Nanobody side chains at the surface of an Hpt domain

The target is an Hpt domain-containing protein from Rhodobacterales: MIDWNKVHELREDIGREDFSEVVDLFLEEVELTIAALGNADRSMEHDLHFLKGSASNLGFVAFADLCRQGETAASQGNAGKVNVPEIVGIYRDSKDAFLTDFDLKLAG

The starting binder is a nanobody (VHH): EVQLVESGGGLVQPGGSLRLSCAASGFPLRYYRMSWVRQAPGKGLEWIGRIFRAGGAIYNPSLKSLVTISRDNSKNTLYLQMNSLRAEDTATYYCARAEGLNVHDFGDLDIWGQGTTVTVSS

Computed backbone of the complex, before any changes:
Amino acid sequence: MIDWNKVHELREDIGREDFSEVVDLFLEEVELTIAALGNADRSMEHDLHFLKGSASNLGFVAFADLCRQGETAASQGNAGKVNVPEIVGIYRDSKDAFLTDFDLKLAG
Amino acid sequence: EVQLVESGGGLVQPGGSLRLSCAASGFPLRYYRMSWVRQAPGKGLEWIGRIFRAGGAIYNPSLKSLVTISRDNSKNTLYLQMNSLRAEDTATYYCARAEGLNVHDFGDLDIWGQGTTVTVSS
């Protein structure tokens, strides 16, 4: 669900103060994007591409994989077959796991 | 076809303010994080800040009180507001499209503008 090695790597690269702020900005922008996912005035392919890349960067690997699958389907003209509820569900589970285990996994 | 073009640079007096623009073409700005970076004459690149999709931004702590990044998605344009400018703010200012969360890494900036020059001089 979470690749904590990637989480540690990012934190080490940008520092503890910036990391906390970047995590907050990440969660806000992902949730905004999920809420708009599938809206008629948006590109599902662009949104899923963004979600895939962002999720991968913070080690949300299960969420990233579903976003990758959705991006592929949208790019093939199958945007209507993208399982948005499943993508929302895995994000919610990933966020809960991340926040619940944050102090234990990132102690120090 | 994907392009970023900065504008609004020029000569400004110390203590003055300036707003730079970055016009994006070939891609919809609203789908991407964007960064401002600068390079003073004879110096290396210095990150200024990065704006995320929801409108929140993170800034270089040494510049945080002087700069504000914003965007207008309807105009496909990114902005950098600079206040209380000093001689050391003389630099070429670049906008760039960001892909990652490592805000310090210039390597995750995949599209760069040509830059606009700001000169702060009395």
């Amino acid at each position: 669900m979470i690749d904590w090695n990637k989480v540690h790597e990012l934190r080490e690269d940008i520092g503890r103060e910036d990391f906390s702020e970047v995590v907050d900005l990440f969660l806000e922008e992902v949730e905004l994007t999920i809420a708009a996912l599938g809206n008629a005035d948006r590109s599902m392919e662009h949104d899923l591409h963004f979600l895939k890349g962002s999720a991968s960067n913070l080690g949300f690997v299960a969420f990233a994989d579903l976003c990758r699958q959705g991006e592929t389907a949208a790019s093939q003209g199958n945007a209507g077959k993208v399982n948005v509820p499943e993508i929302v569900g895995i994000y919610r589970d990933s966020k809960d796991a991340f926040l619940t285990d944050f102090d234990l996994k990132l102690a120090g | 076809e994907v392009q970023l073009v900065e504008s609004g640079g020029g000569l400004v007096q110390p203590g003055g303010s300036l707003r730079l623009s970055c016009a994006a073409s070939g891609f919809p700005l609203r789908y991407y994080r964007m960064s401002w970076v600068r390079q003073a004459p004879g110096k290396g690149l210095e990150w200024i800040g990065r704006i995320f999709r929801a409108g929140g931004a993170i800034y270089n702590p040494s510049l945080k009180s002087l700069v504000t990044i914003s965007r207008d998605n309807s105009k496909n344009t990114l902005y950098l507001q600079m206040n209380s400018l000093r001689a050391e703010d003389t630099a070429t200012y670049y906008c760039a499209r960001a892909e990652g969360l490592n805000v310090h890494d210039f390597g995750d900036l995949d599209i760069w503008g040509q830059g606009t020059t700001v000169t702060v001089s009395s």

The site is mostly helical. It includes the target's nonpolar L10, I14, V22, L25, F26, F50 and L58, its acidic D18, E21, E28, E29 and D47, and a loop carrying D41, R42 and S43. Numbering is sequential along each chain, with no antibody scheme.

All structures and outcomes here are computed predictions, and real binding may differ. Each variant makes one swap in the reference, the best binder so far.

R53L, in CDR2, ranks better than the starting design and becomes the reference. The arginine forms a salt bridge with target D47 and a hydrogen bond to T33, but sits near the positive R42. Leucine gives up both bonds while keeping the contact with target F50 and the backbone hydrogen bond to E29. Relief of charge repulsion may outweigh the lost bonds.

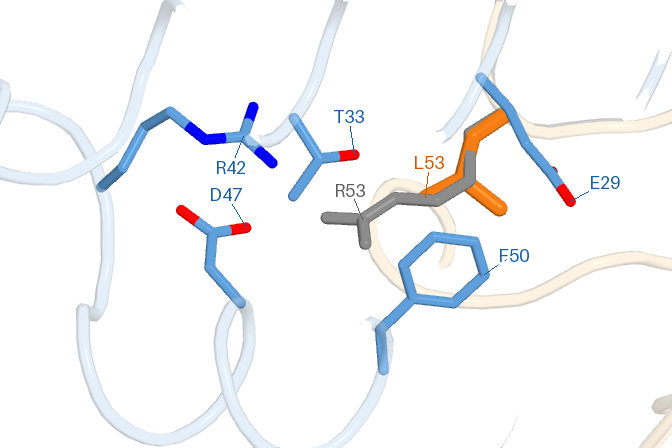
R53L, with the old side chain in gray, the new one in orange and target E29, T33, R42, D47 and F50 in blue. The close-ups each come from a single predicted structure, whose polar contacts are dashed; only those that persist from model to model count as bonds in the text.

V103L, in CDR3, ranks worse. Valine touches only target V22, whereas leucine also reaches I14 and D18. Next to it, binder N102 loses target I14, so the extra bulk may disturb the loop's fit.

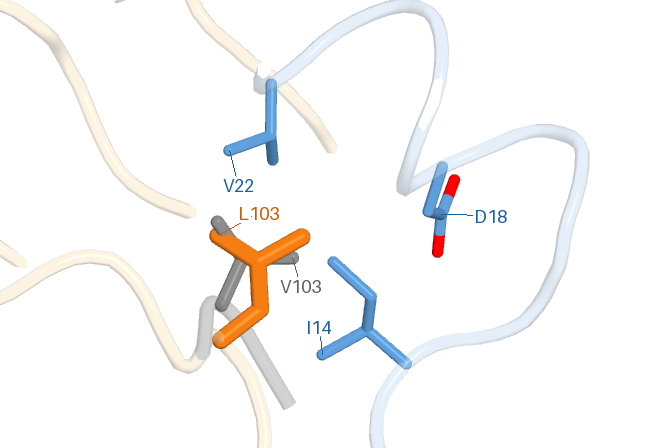
V103L beside target I14, D18 and V22.

R33N, in CDR1, is predicted to destabilize the complex greatly. The arginine makes a salt bridge with target E29, lies against F50 and hydrogen-bonds to S54. Asparagine is neutral and probably too short to do the same, but the variant cannot be placed reliably, so its contacts are unknown.

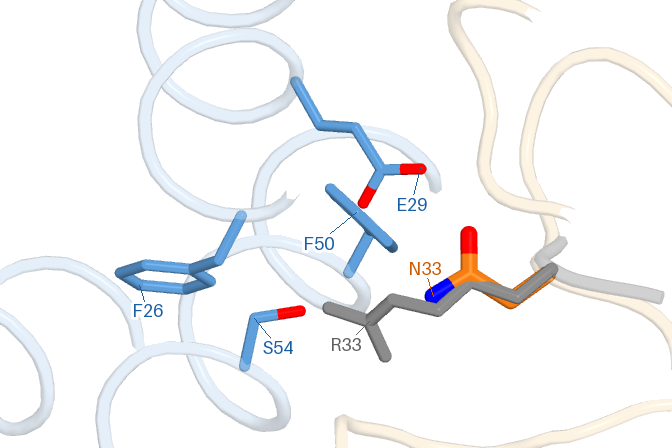
R33N with target F26, E29, F50 and S54.

With I58N, in CDR2, the design ranks worse. Isoleucine rests against target D18, E21 and L25, and asparagine trades these contacts for a hydrogen bond to E21. Binder L101 and V103 also lose target V22. The polar bond seems a poor substitute for the packing.

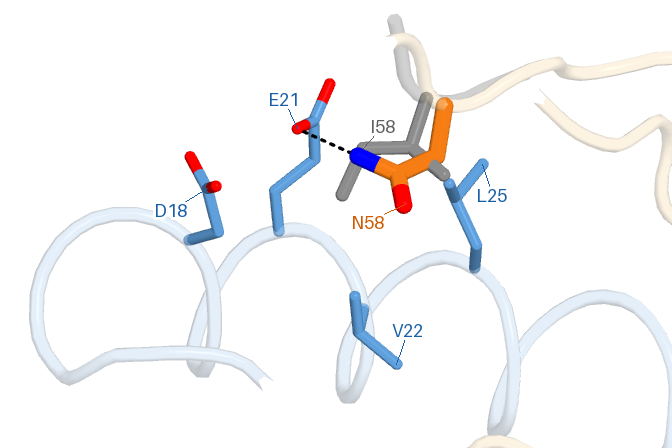
I58N near target D18, E21, V22 and L25.

R33Y ranks worse than the reference. Tyrosine still meets target F50, but a hydrogen bond replaces the salt bridge to E29, and the bond to S54 disappears. A neutral donor apparently does only part of arginine's job.

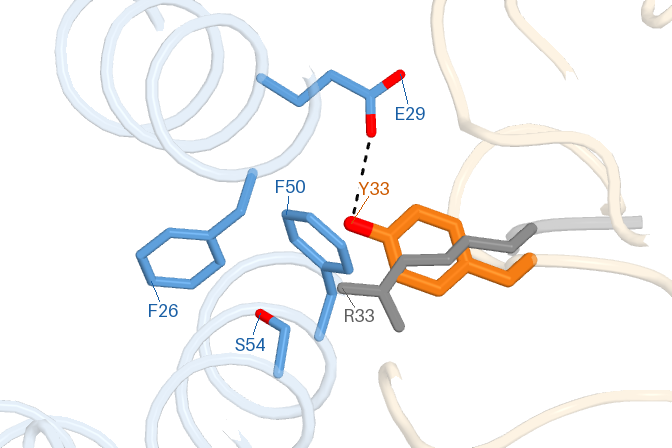
R33Y among target F26, E29, F50 and S54.

R30I, in CDR1, is predicted to stabilize the complex and joins R53L in the reference. The arginine hydrogen-bonds to the backbone of target D41 but lies close to R42. Isoleucine only grazes R42, which now also contacts binder Y31. As at position 53, the gain plausibly comes from removing a positive charge near the target's own.

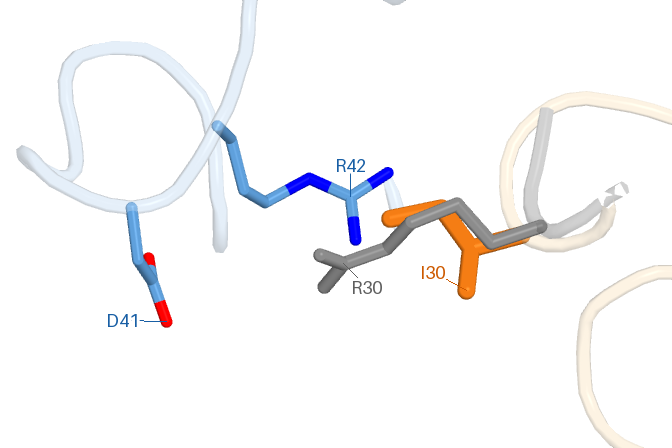
R30I next to target D41 and R42.

The CDR1 swap Y31L ranks worse. Tyrosine lies along target R42, S43, H46 and D47 and hydrogen-bonds to the S43 backbone. Leucine, lacking both ring and hydroxyl, just brushes R42 and H46. A new contact between binder Y32 and target H46 does not appear to compensate.

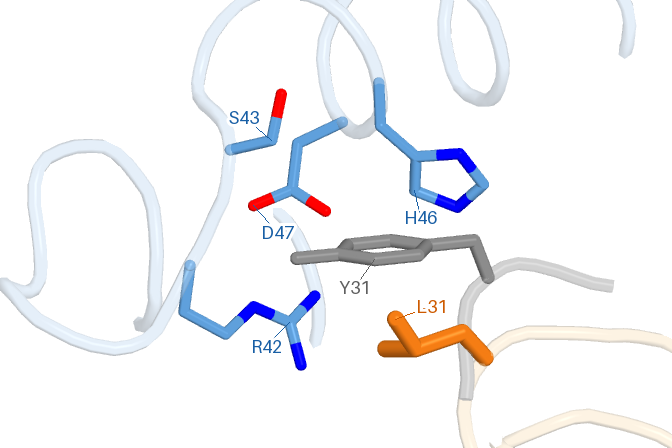
Y31L with target R42, S43, H46 and D47.

L101F, in CDR3, ranks far worse. Leucine sits in a largely nonpolar pocket of target L10, V22, F26, N57 and L58. Phenylalanine exchanges L58 for S54, and binder H104 loses its hydrogen bond to target D18. The ring may be too large to settle there without shifting the loop.

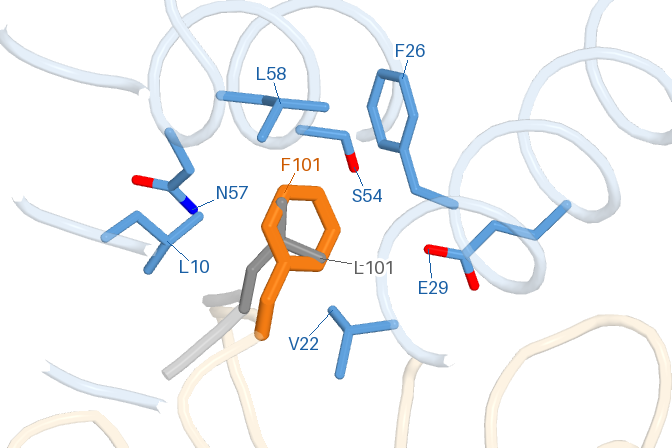
L101F amid target L10, V22, F26, E29, S54, N57 and L58.

A large destabilization is predicted for L53D. Aspartate retains leucine's backbone hydrogen bond to target E29 and its contact with F50, but brings a negative charge up against E29. Repulsion is the likely cost, and a carboxylate is also a poor partner for an aromatic face.

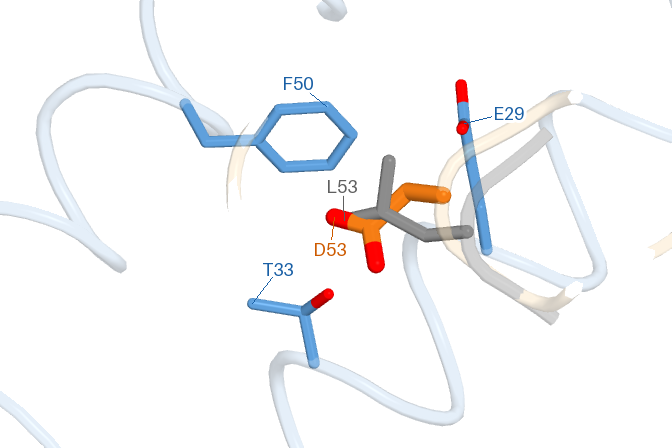
L53D beside target E29, T33 and F50.

Y31N ranks far worse. Tyrosine's broad contact and its bond to the target S43 backbone shrink to a faint touch on R42. Binder CDR3 also loses contacts with target L10, I14 and V22, which suggests that the tyrosine helps position the whole nanobody.

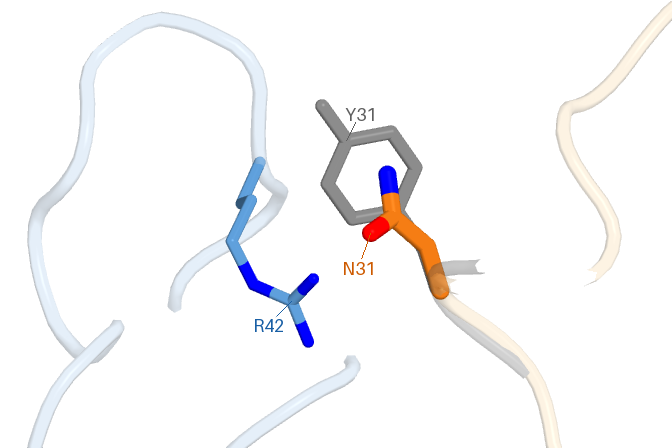
Y31N near target R42, with the old binder laid onto the new pose.

R33F is predicted to destabilize the complex strongly. Phenylalanine touches target F50 and S54 but makes neither of arginine's polar bonds. Tyrosine, which can still bond to target E29, suffers a smaller setback, so pairing with that carboxylate appears central here.

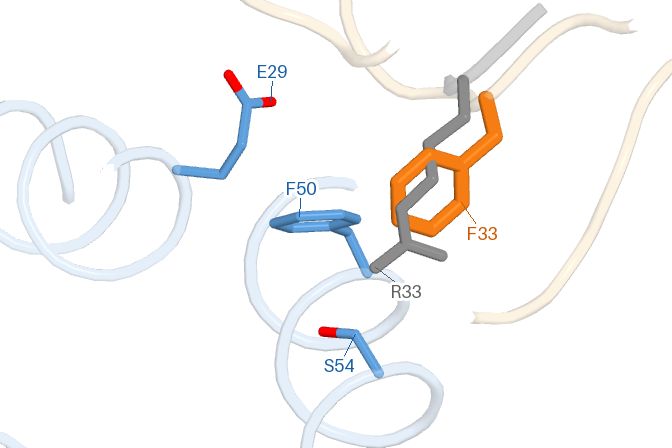
R33F with target E29, F50 and S54.

F52Y, in CDR2, ranks far worse. Both rings contact target L25 and E29, and the scattered changes elsewhere do not explain so large a drop. One possibility is that the added hydroxyl is hard to accommodate.

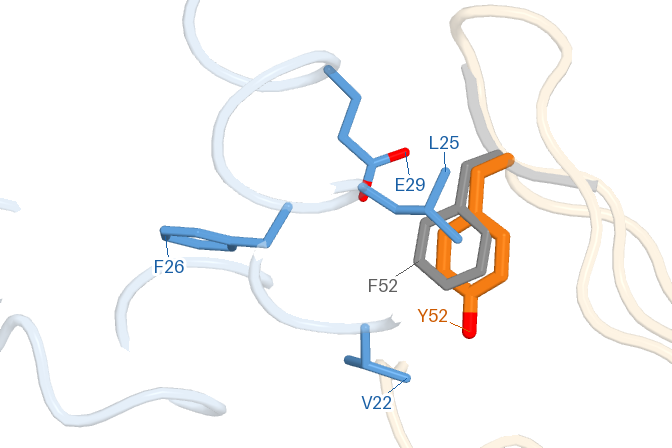
F52Y alongside target V22, L25, F26 and E29.

With A57Y, also in CDR2, the ranking is much worse. Alanine and tyrosine alike only skim target E21 and L25, so the contacts offer no clear cause.

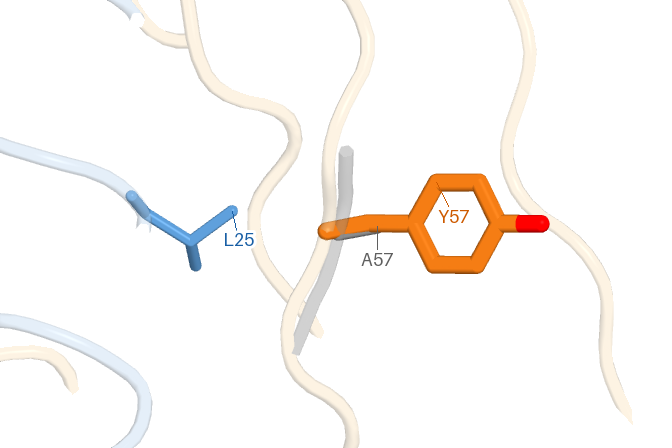
A57Y near target L25.

For F52I, the prediction is a far less stable complex. Isoleucine keeps phenylalanine's contact with target E29 but loses L25, while binder I58 leaves target D18, E21 and L25 and meets V22. The flat ring may both cover L25 and help seat that part of CDR2.

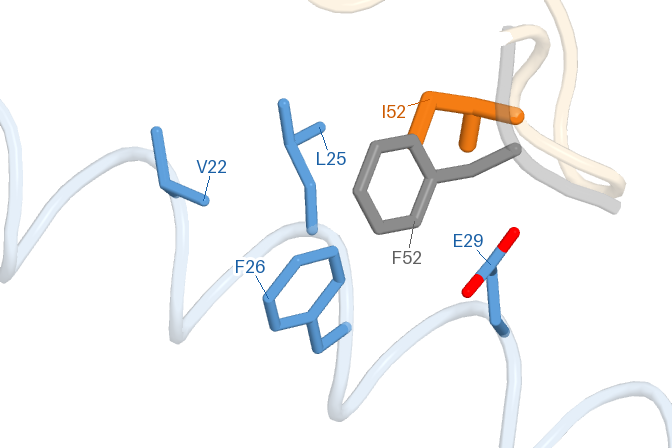
F52I with target V22, L25, F26 and E29.

L53G ranks worse. The backbone hydrogen bond to target E29 survives, as it needs no side chain, but target F50 loses contact with both this position and binder R33. Binder Y31 picks up F50 while losing its bond to target S43. Leucine thus seems to supply useful nonpolar bulk as well as being uncharged.

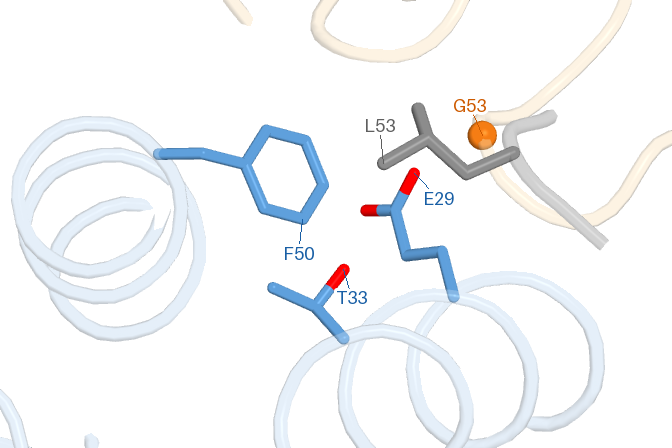
L53G next to target E29, T33 and F50.

L101I ranks far worse. Isoleucine keeps leucine's contacts with target L10, V22, F26 and N57 but, like phenylalanine, misses L58. Since the two isomers are the same size, the pocket appears to select for shape.

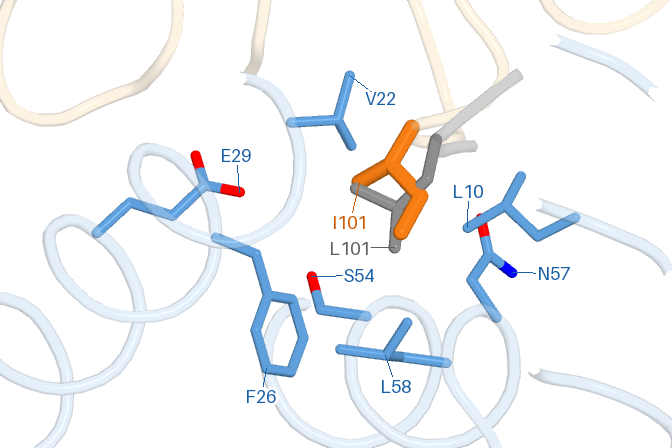
L101I among target L10, V22, F26, E29, S54, N57 and L58.

V103P ranks better and becomes the reference. Valine rests on target V22, whereas proline makes only light contact with I14 and V22. Binder I58 gains target V22, and the backbone of binder L101 hydrogen-bonds to target N57. Both contacts also occur in variants that rank worse, so they do not explain the gain alone. Proline may help by holding CDR3 in a suitable conformation.

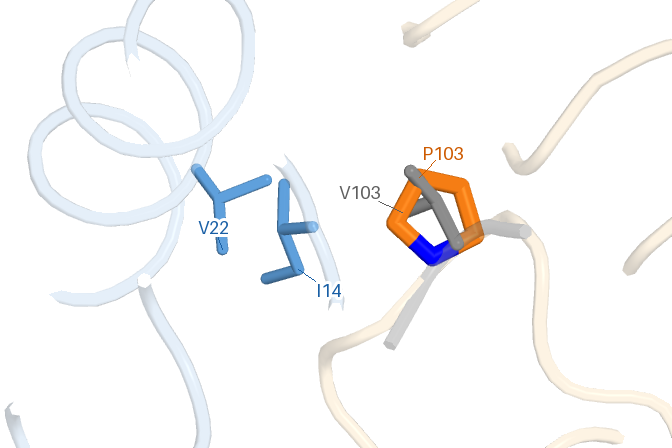
V103P beside target I14 and V22.

The best design carries R30I, R53L and V103P, ranks far better than the start and has a confidently predicted interface: EVQLVESGGGLVQPGGSLRLSCAASGFPLIYYRMSWVRQAPGKGLEWIGRIFLAGGAIYNPSLKSLVTISRDNSKNTLYLQMNSLRAEDTATYYCARAEGLNPHDFGDLDIWGQGTTVTVSS

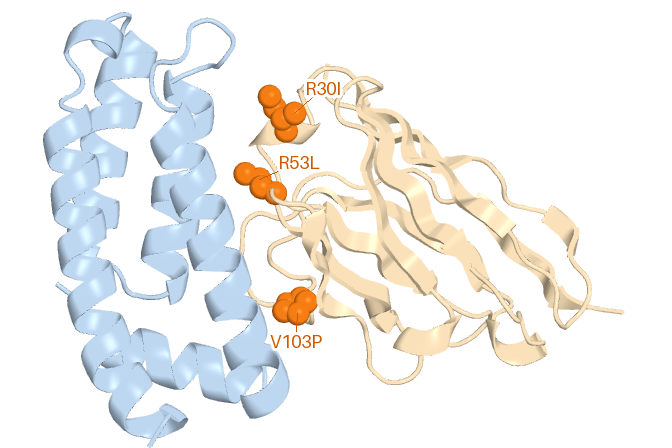
The final complex, with the target in pale blue, the binder in pale orange and the side chains that differ from the start as orange spheres.

The predictions favor a binder whose interface rests on Y31, R33, F52, I58 and L101. Position 31 does best with a tyrosine that spans target R42, H46 and D47 and bonds to the S43 backbone. Position 33 calls for a long, positive side chain that pairs with target E29 and reaches F50 and S54. Target L25 is best covered by phenylalanine at binder position 52 and nonpolar isoleucine at 58, and the pocket containing target L58 prefers leucine at 101.

Around this core, the predictions favor uncharged, aliphatic side chains at binder positions 30 and 53, and proline at 103. They disfavor positive charge near target R42, negative charge near target E29, extra bulk at binder positions 57 and 103, and even conservative swaps at 52 and 101. On this surface, avoiding a like-charge pair or preserving a close fit appears to count for more than simply adding contacts.